# Minibinder mutations against a Natterin-3-like protein

The target is a Natterin-3-like protein from Chelicerata, possibly a single domain of it.

Target sequence: MSGIPPYGYQSVYPSAPSMYPSQGFVPPPTPGARMFRPVVEWRDASSGAVPVANPVIGGHDVNSEPLYIGSTEIDGDLVPGKVVQSHRCCYVAYAGREHSSRIYHVLVNPSNCELVWQHSSHGKVPTGAIQGGRTADGEPLYIGRHYHDGSLTVGKIHPSHGRLYISFGGEEVPYSEYEVLCCKHVPLM

Starting binder sequence: MTEKLALNDANILQLIKEGDKYAIMLTEYVKGGPNPTGYLELTKEEYEKLKSYYENGKDEEIFEYLKEISTDDIDFEKNKELYLKYK

All structures and binding effects here are computed rather than measured, and they may be mistaken.

## 1. Y39->Q, L40->D, K85->N

Together, these binder mutations are expected to hurt greatly relative to the starting design, which remains the reference. In strand 4, Q39 keeps the backbone pairing with target R37 but loses much of the tyrosine's packing. D40 forms a salt bridge with target R34 but leaves M35, N85 makes no stable contact, and the pose shifts. A charge may be a poor substitute for leucine beside nonpolar side chains.

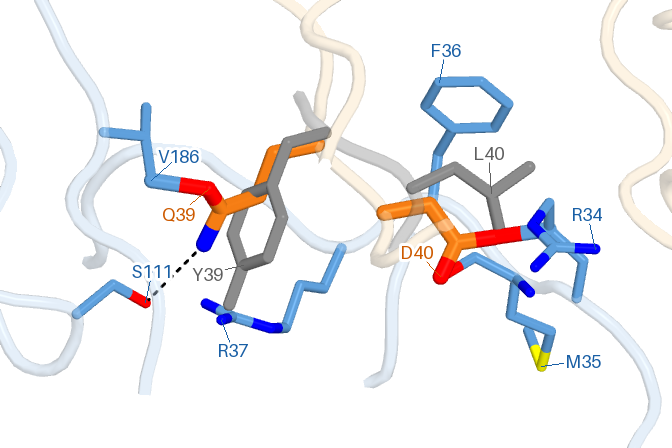
Y39->Q and L40->D near target R34, M35, F36 and R37, with the old binder laid onto the new pose (old side chains gray, new ones orange, target residues blue). Each close-up shows one of several predicted models, with close polar atoms joined by dashes; the text follows the consensus of the predictions, so the two can differ.

## 2. G33->D, N35->D, T43->H, D72->F

This candidate is expected to hurt and is set aside. Binder N35 packs against target Q131 and hydrogen-bonds to R134, while D35 does neither. F72 touches target M35 but cannot reproduce the aspartate's hydrogen bond to the F36 backbone. D33 and H43 only graze the target, so the lost polar contacts in the loops are a plausible cause.

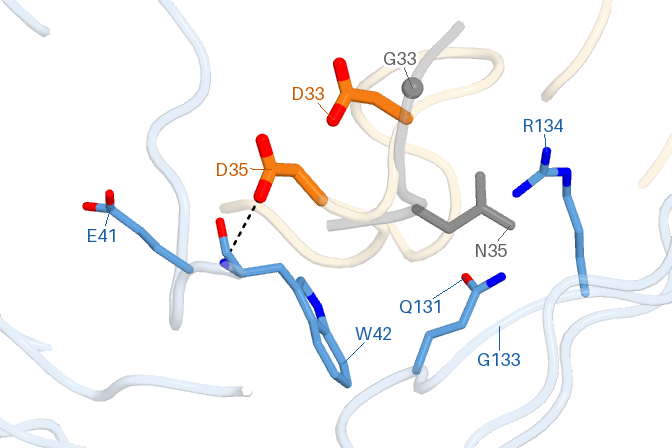
N35->D and G33->D near target W42, Q131 and R134.

## 3. I16->V, A23->P, D72->V, K85->I

These mutations are expected to hurt severely, and no reliable pose emerges. In the reference, binder I16 rests on target V186 and D72 hydrogen-bonds to the F36 backbone. Valine shortens the former and cannot make the latter bond, while proline may distort binder strand 3. The individual effects cannot be separated.

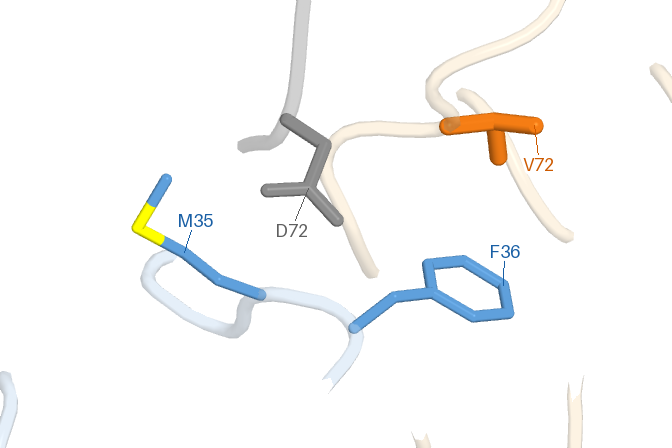
D72->V beside target M35 and F36, with the variant laid onto the earlier design's pose.

## 4. N11->K, M25->N, N35->Q, L82->E

The candidate is expected to hurt badly, and its placement is uncertain. In the reference, binder N11 hydrogen-bonds to the backbone of target V125 and P126, and N35 to R134; longer side chains may overshoot these partners. Binder M25 and L82, which lie against target G128 and G138, both turn polar.

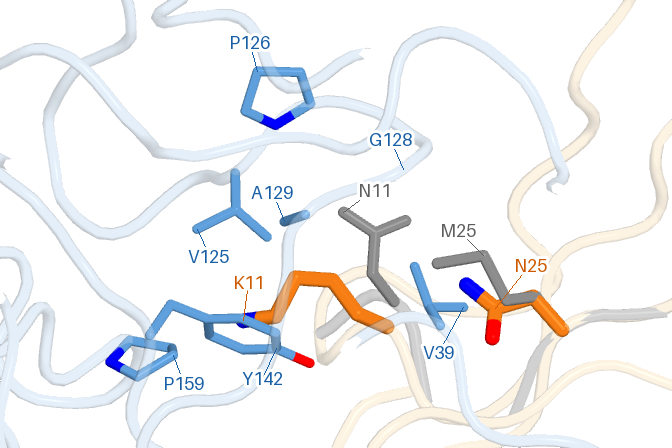
N11->K and M25->N near target V125, P126 and G128, with the variant laid onto the earlier design's pose.

## 5. E28->S, Y39->S

This pair is expected to make little difference, so the reference stands. Binder S39 gives up packing against target R37, P38 and V186 through L188, yet retains its backbone pairing with R37. Position 28 loses only a marginal contact with target Q131. The ring thus appears dispensable here, and its loss alone may not explain candidate 1.

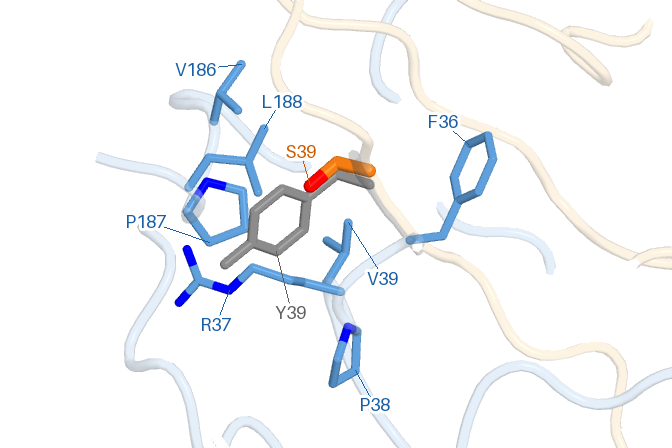
Y39->S near target R37, P38, V186, P187 and L188.

## 6. K21->E, E28->D, E41->V

These mutations are expected to help, and the candidate becomes the reference. Binder E21 packs against target L188 as the lysine did, and D28 still brushes Q131. V41 keeps the backbone hydrogen bond to target R34 but loses contact with L188. The contacts do not explain the gain, although valine generally suits a strand such as this one.

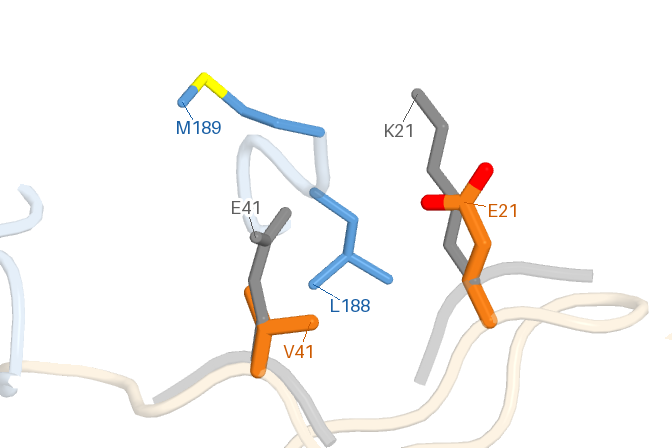
E41->V and K21->E near target L188 and M189.

## 7. L40->F, L82->P, K85->P

The combination is expected to hurt substantially and is discarded. Binder F40 retains target R34 but loses M35 and F36, suggesting that the ring fits poorly in the leucine's place. Neither proline holds a contact, and both may disrupt binder helix 3, where Y86 no longer packs on target E139 and P140.

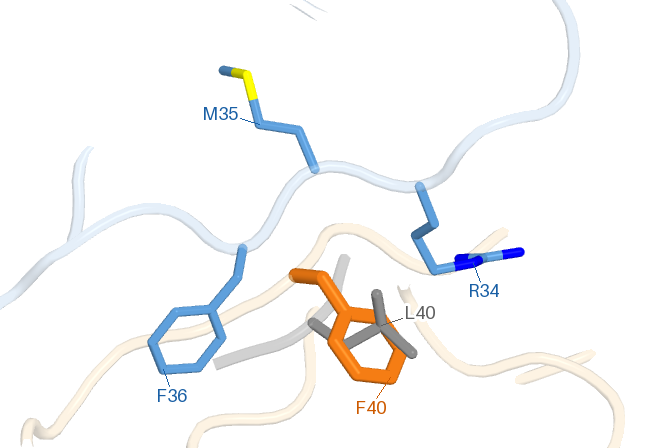
L40->F beside target R34, M35 and F36.

## 8. K4->I, D9->K, G38->N, E64->D

This set is expected to help and is carried forward as the reference. In binder strand 1, I4 trades a hydrogen bond to the target K184 backbone for packing across T127, G128 and K184. N38 rests against target F36 and R37, which glycine hardly reaches. K9 grazes target Y142, and D64 makes no lasting contact.

The binder backbone at V30 and G33 also gains hydrogen bonds to target R134. Closer packing along the strands may contribute, but no mutation is tested alone.

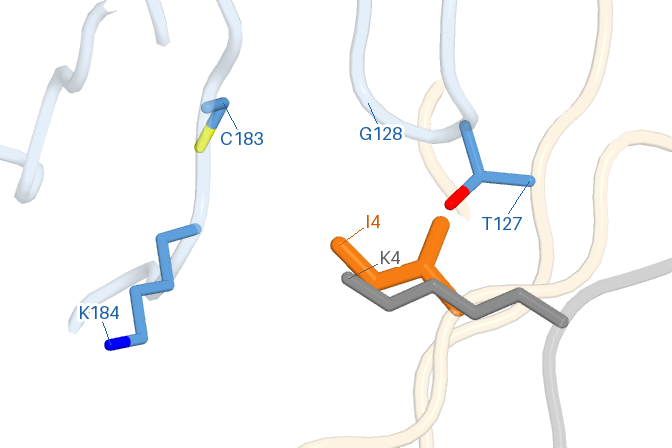
K4->I near target T127, G128, C183 and K184.

## 9. I4->L, E18->P, P36->H, V41->R

These changes are expected to hurt and are not retained. Binder L4 reaches only target T127, P18 loses the hydrogen bond to H185, and H36 has no stable partner. R41 adds hydrogen bonds to target R34 and the L188 backbone, which apparently do not compensate. Proline may also strain binder strand 2.

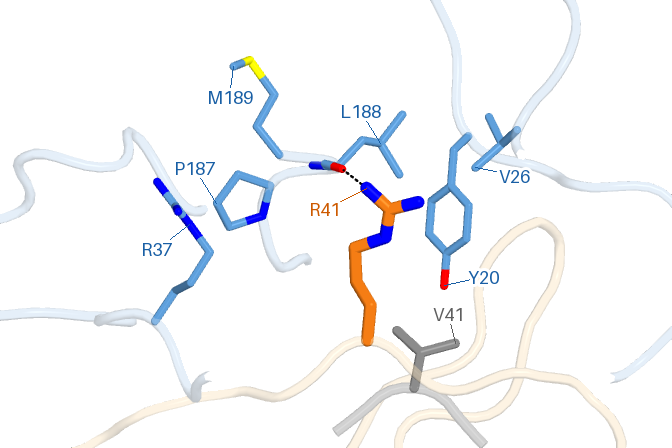
V41->R near target R37, P187, L188 and M189.

## 10. L40->V, K85->T

The pair is expected to hurt sharply, leaving no dependable pose. Valine may be too short for the leucine's place against target R34, M35 and F36. Threonine likewise may not reach the target D137 backbone, which binder K85 hydrogen-bonds to in the reference. As in candidates 1 and 7, both positions change together, so either could be responsible.

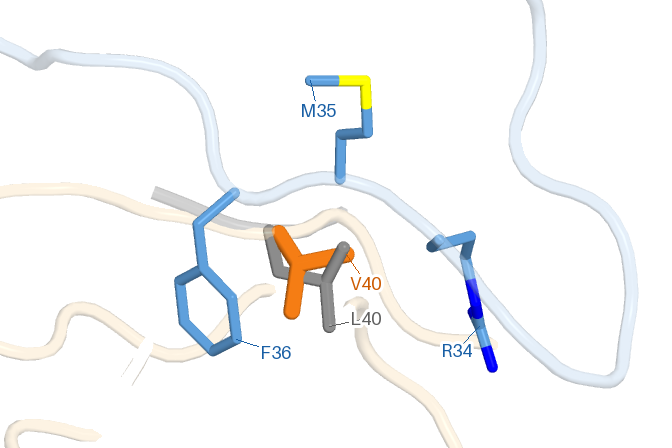
L40->V beside target R34, M35 and F36.

## 11. P34->G, Y39->D

These mutations are expected to hurt considerably and are dropped. Binder P34 nestles against target W42, L78 and H105, whereas glycine only skims W42 and probably loosens the loop. D39 forms a salt bridge with target R37 but leaves P38, V186 and P187, and the pose moves. Since serine is tolerated at 39 in candidate 5, the added charge or the lost proline may matter more than the missing ring.

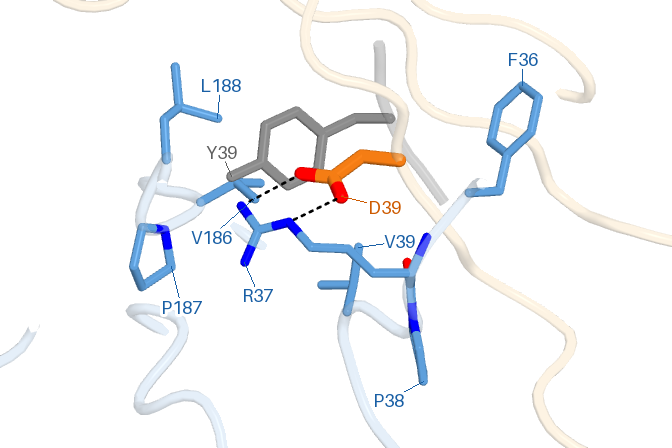
Y39->D near target R37, V39, V186 and P187.

## 12. E18->K, Y39->E

This candidate is expected to hurt greatly, and the reference holds. Binder K18 packs on target H185 and L188 but loses the hydrogen bond to H185. E39 preserves the backbone pairing with target R37 and packs only on V39. Together with candidate 11, this suggests that a carboxylate suits the largely nonpolar patch poorly, although neither candidate isolates it.

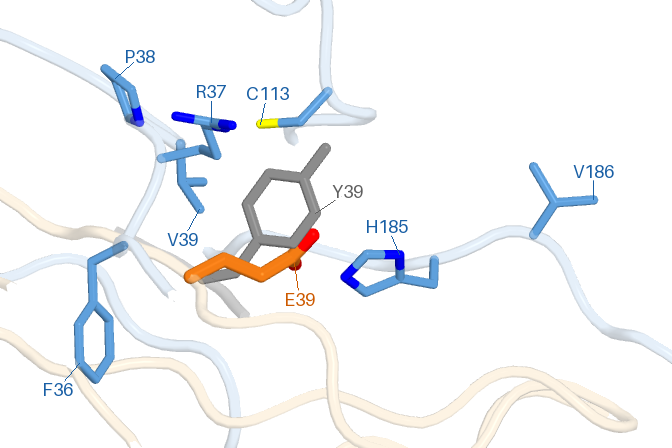
Y39->E near target R37, P38, V39 and V186.

## 13. A23->P, P34->V

Combined, these are expected to hurt severely and are not kept. Binder V34 preserves the proline's contacts, and P23 gains packing on target V186 and L188. Elsewhere, binder I16 loses target V186 and V30 loses its hydrogen bond to R134. Backbone shape may be the cause, since a proline enters strand 3, as in candidate 3, while another leaves the loop.

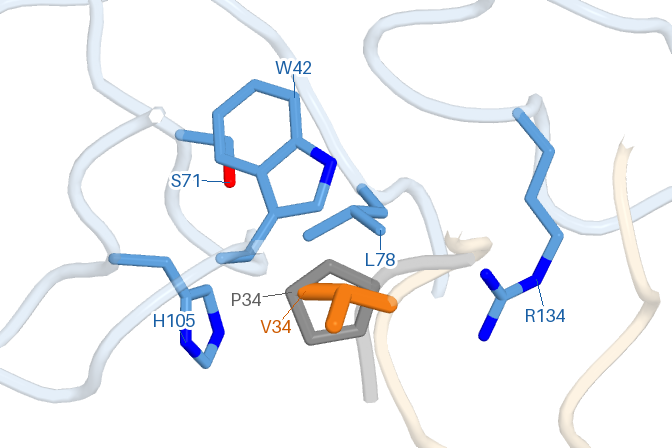
P34->V near target W42, L78 and H105.

## 14. Q14->K, E18->V, Y86->F

The candidate is expected to hurt, leaving the reference unchanged. Binder F86 still packs on target G138, E139 and P140 but, lacking a hydroxyl, loses the hydrogen bonds to the G138 and E139 backbone. V18 exchanges its hydrogen bond to target H185 for packing, and K14 bonds to A129 but no longer to G128. Nonpolar contact seems not to replace the bonds at 18 and 86.

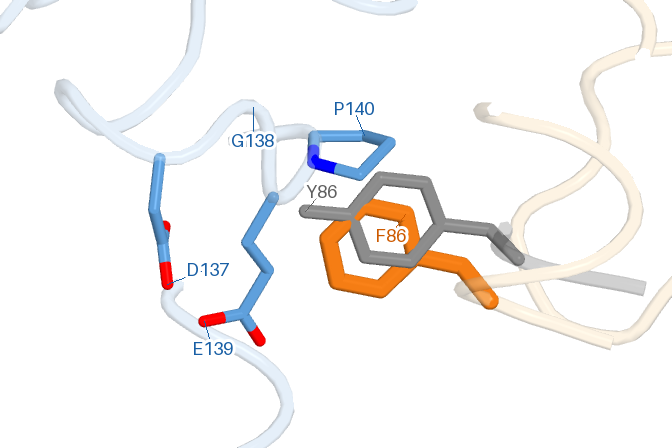
Y86->F beside target G138, E139 and P140.

## 15. I24->L, Y39->L, S70->L

These substitutions are expected to hurt and are set aside. Binder L39 keeps the pairing with target R37 and reaches L188, but loses P38, V39 and P187. L70 packs on target F36 as serine does, while L24 loses a faint contact there. Binder I16 also leaves target V186, so leucine may fit this region less well, though the cause is unresolved.

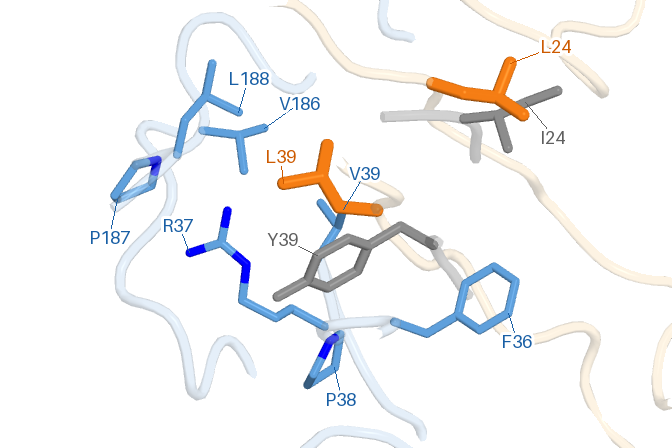
Y39->L and I24->L near target F36, R37, V186 and L188.

## 16. E68->Y, D72->E

This pair is expected to leave binding about the same and is not adopted. From binder helix 2, Y68 hydrogen-bonds to the target P27 backbone and packs on P28 and P29. E72 stays against target F36 but loses the hydrogen bond there and the contact with M35. The gain and loss may cancel, or both may be minor.

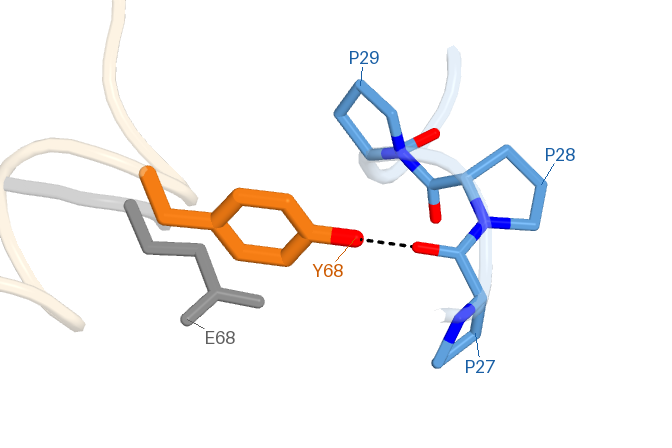
E68->Y beside target P27, P28 and P29.

## 17. Q14->S, K67->R

The two mutations are expected to help, and this candidate becomes the reference. Neither new side chain holds a target contact, and S14 gives up the glutamine's hydrogen bonds to the target G128 and A129 backbone. However, binder N11 now bonds to target G128, A6 packs on T127, and the N35 backbone bonds to W42. The smaller serine may let its neighbors settle closer, but R67 could also contribute.

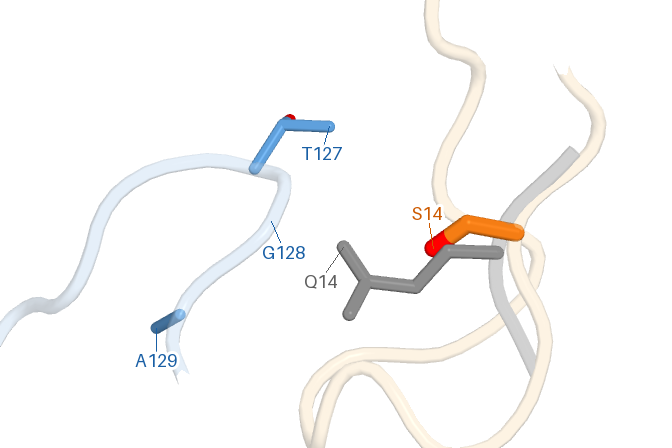
Q14->S near target T127, G128 and A129.

## Final design and target preferences

Candidate 17 is the best overall and is predicted to bind far better than the start, with a confidently modelled interface. It carries K4->I, D9->K, Q14->S, K21->E, E28->D, G38->N, E41->V, E64->D and K67->R.

Final binder sequence: MTEILALNKANILSLIKEGDEYAIMLTDYVKGGPNPTNYLVLTKEEYEKLKSYYENGKDEEIFDYLREISTDDIDFEKNKELYLKYK

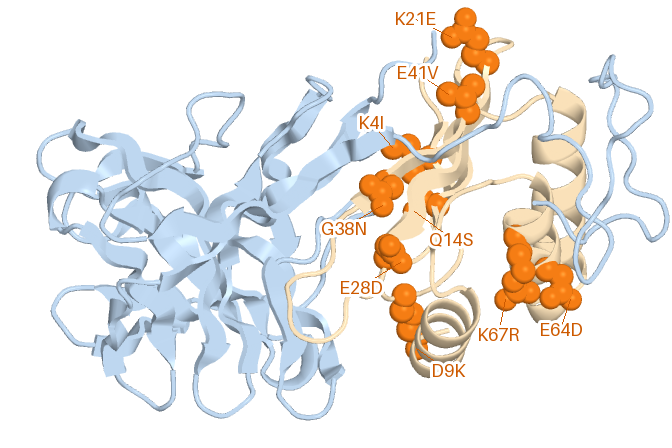
The whole final complex, with the target pale blue, the binder pale orange and side chains that differ from the start as orange spheres.

The predictions favor a binder strand, residues 37 to 41, whose backbone hydrogen-bonds along target R34 to V40. Binder L40, L26, I74 and N38 pack around target F36, with D72 bonding to its backbone and E46 pairing with R34. Tyrosine at binder 39 covers the target V186 and P187 patch, although serine is tolerated in the starting background.

Around this core, the models favor nonpolar binder side chains at I4 against target T127 and P34 against W42, L78 and H105. They also favor hydrogen-bonding groups: binder N11 for the target P126 and G128 backbone, E18 for H185, N35 for Q131 and R134, K85 for the D137 backbone and Y86 for that of G138 and E139. A small residue suits binder position 14.

The predictions argue against acidic residues at binder 39, replacing P34 or changing L40 and K85, and putting proline into strands 2 and 3 or helix 3. Because every candidate combines mutations, each preference remains an inference.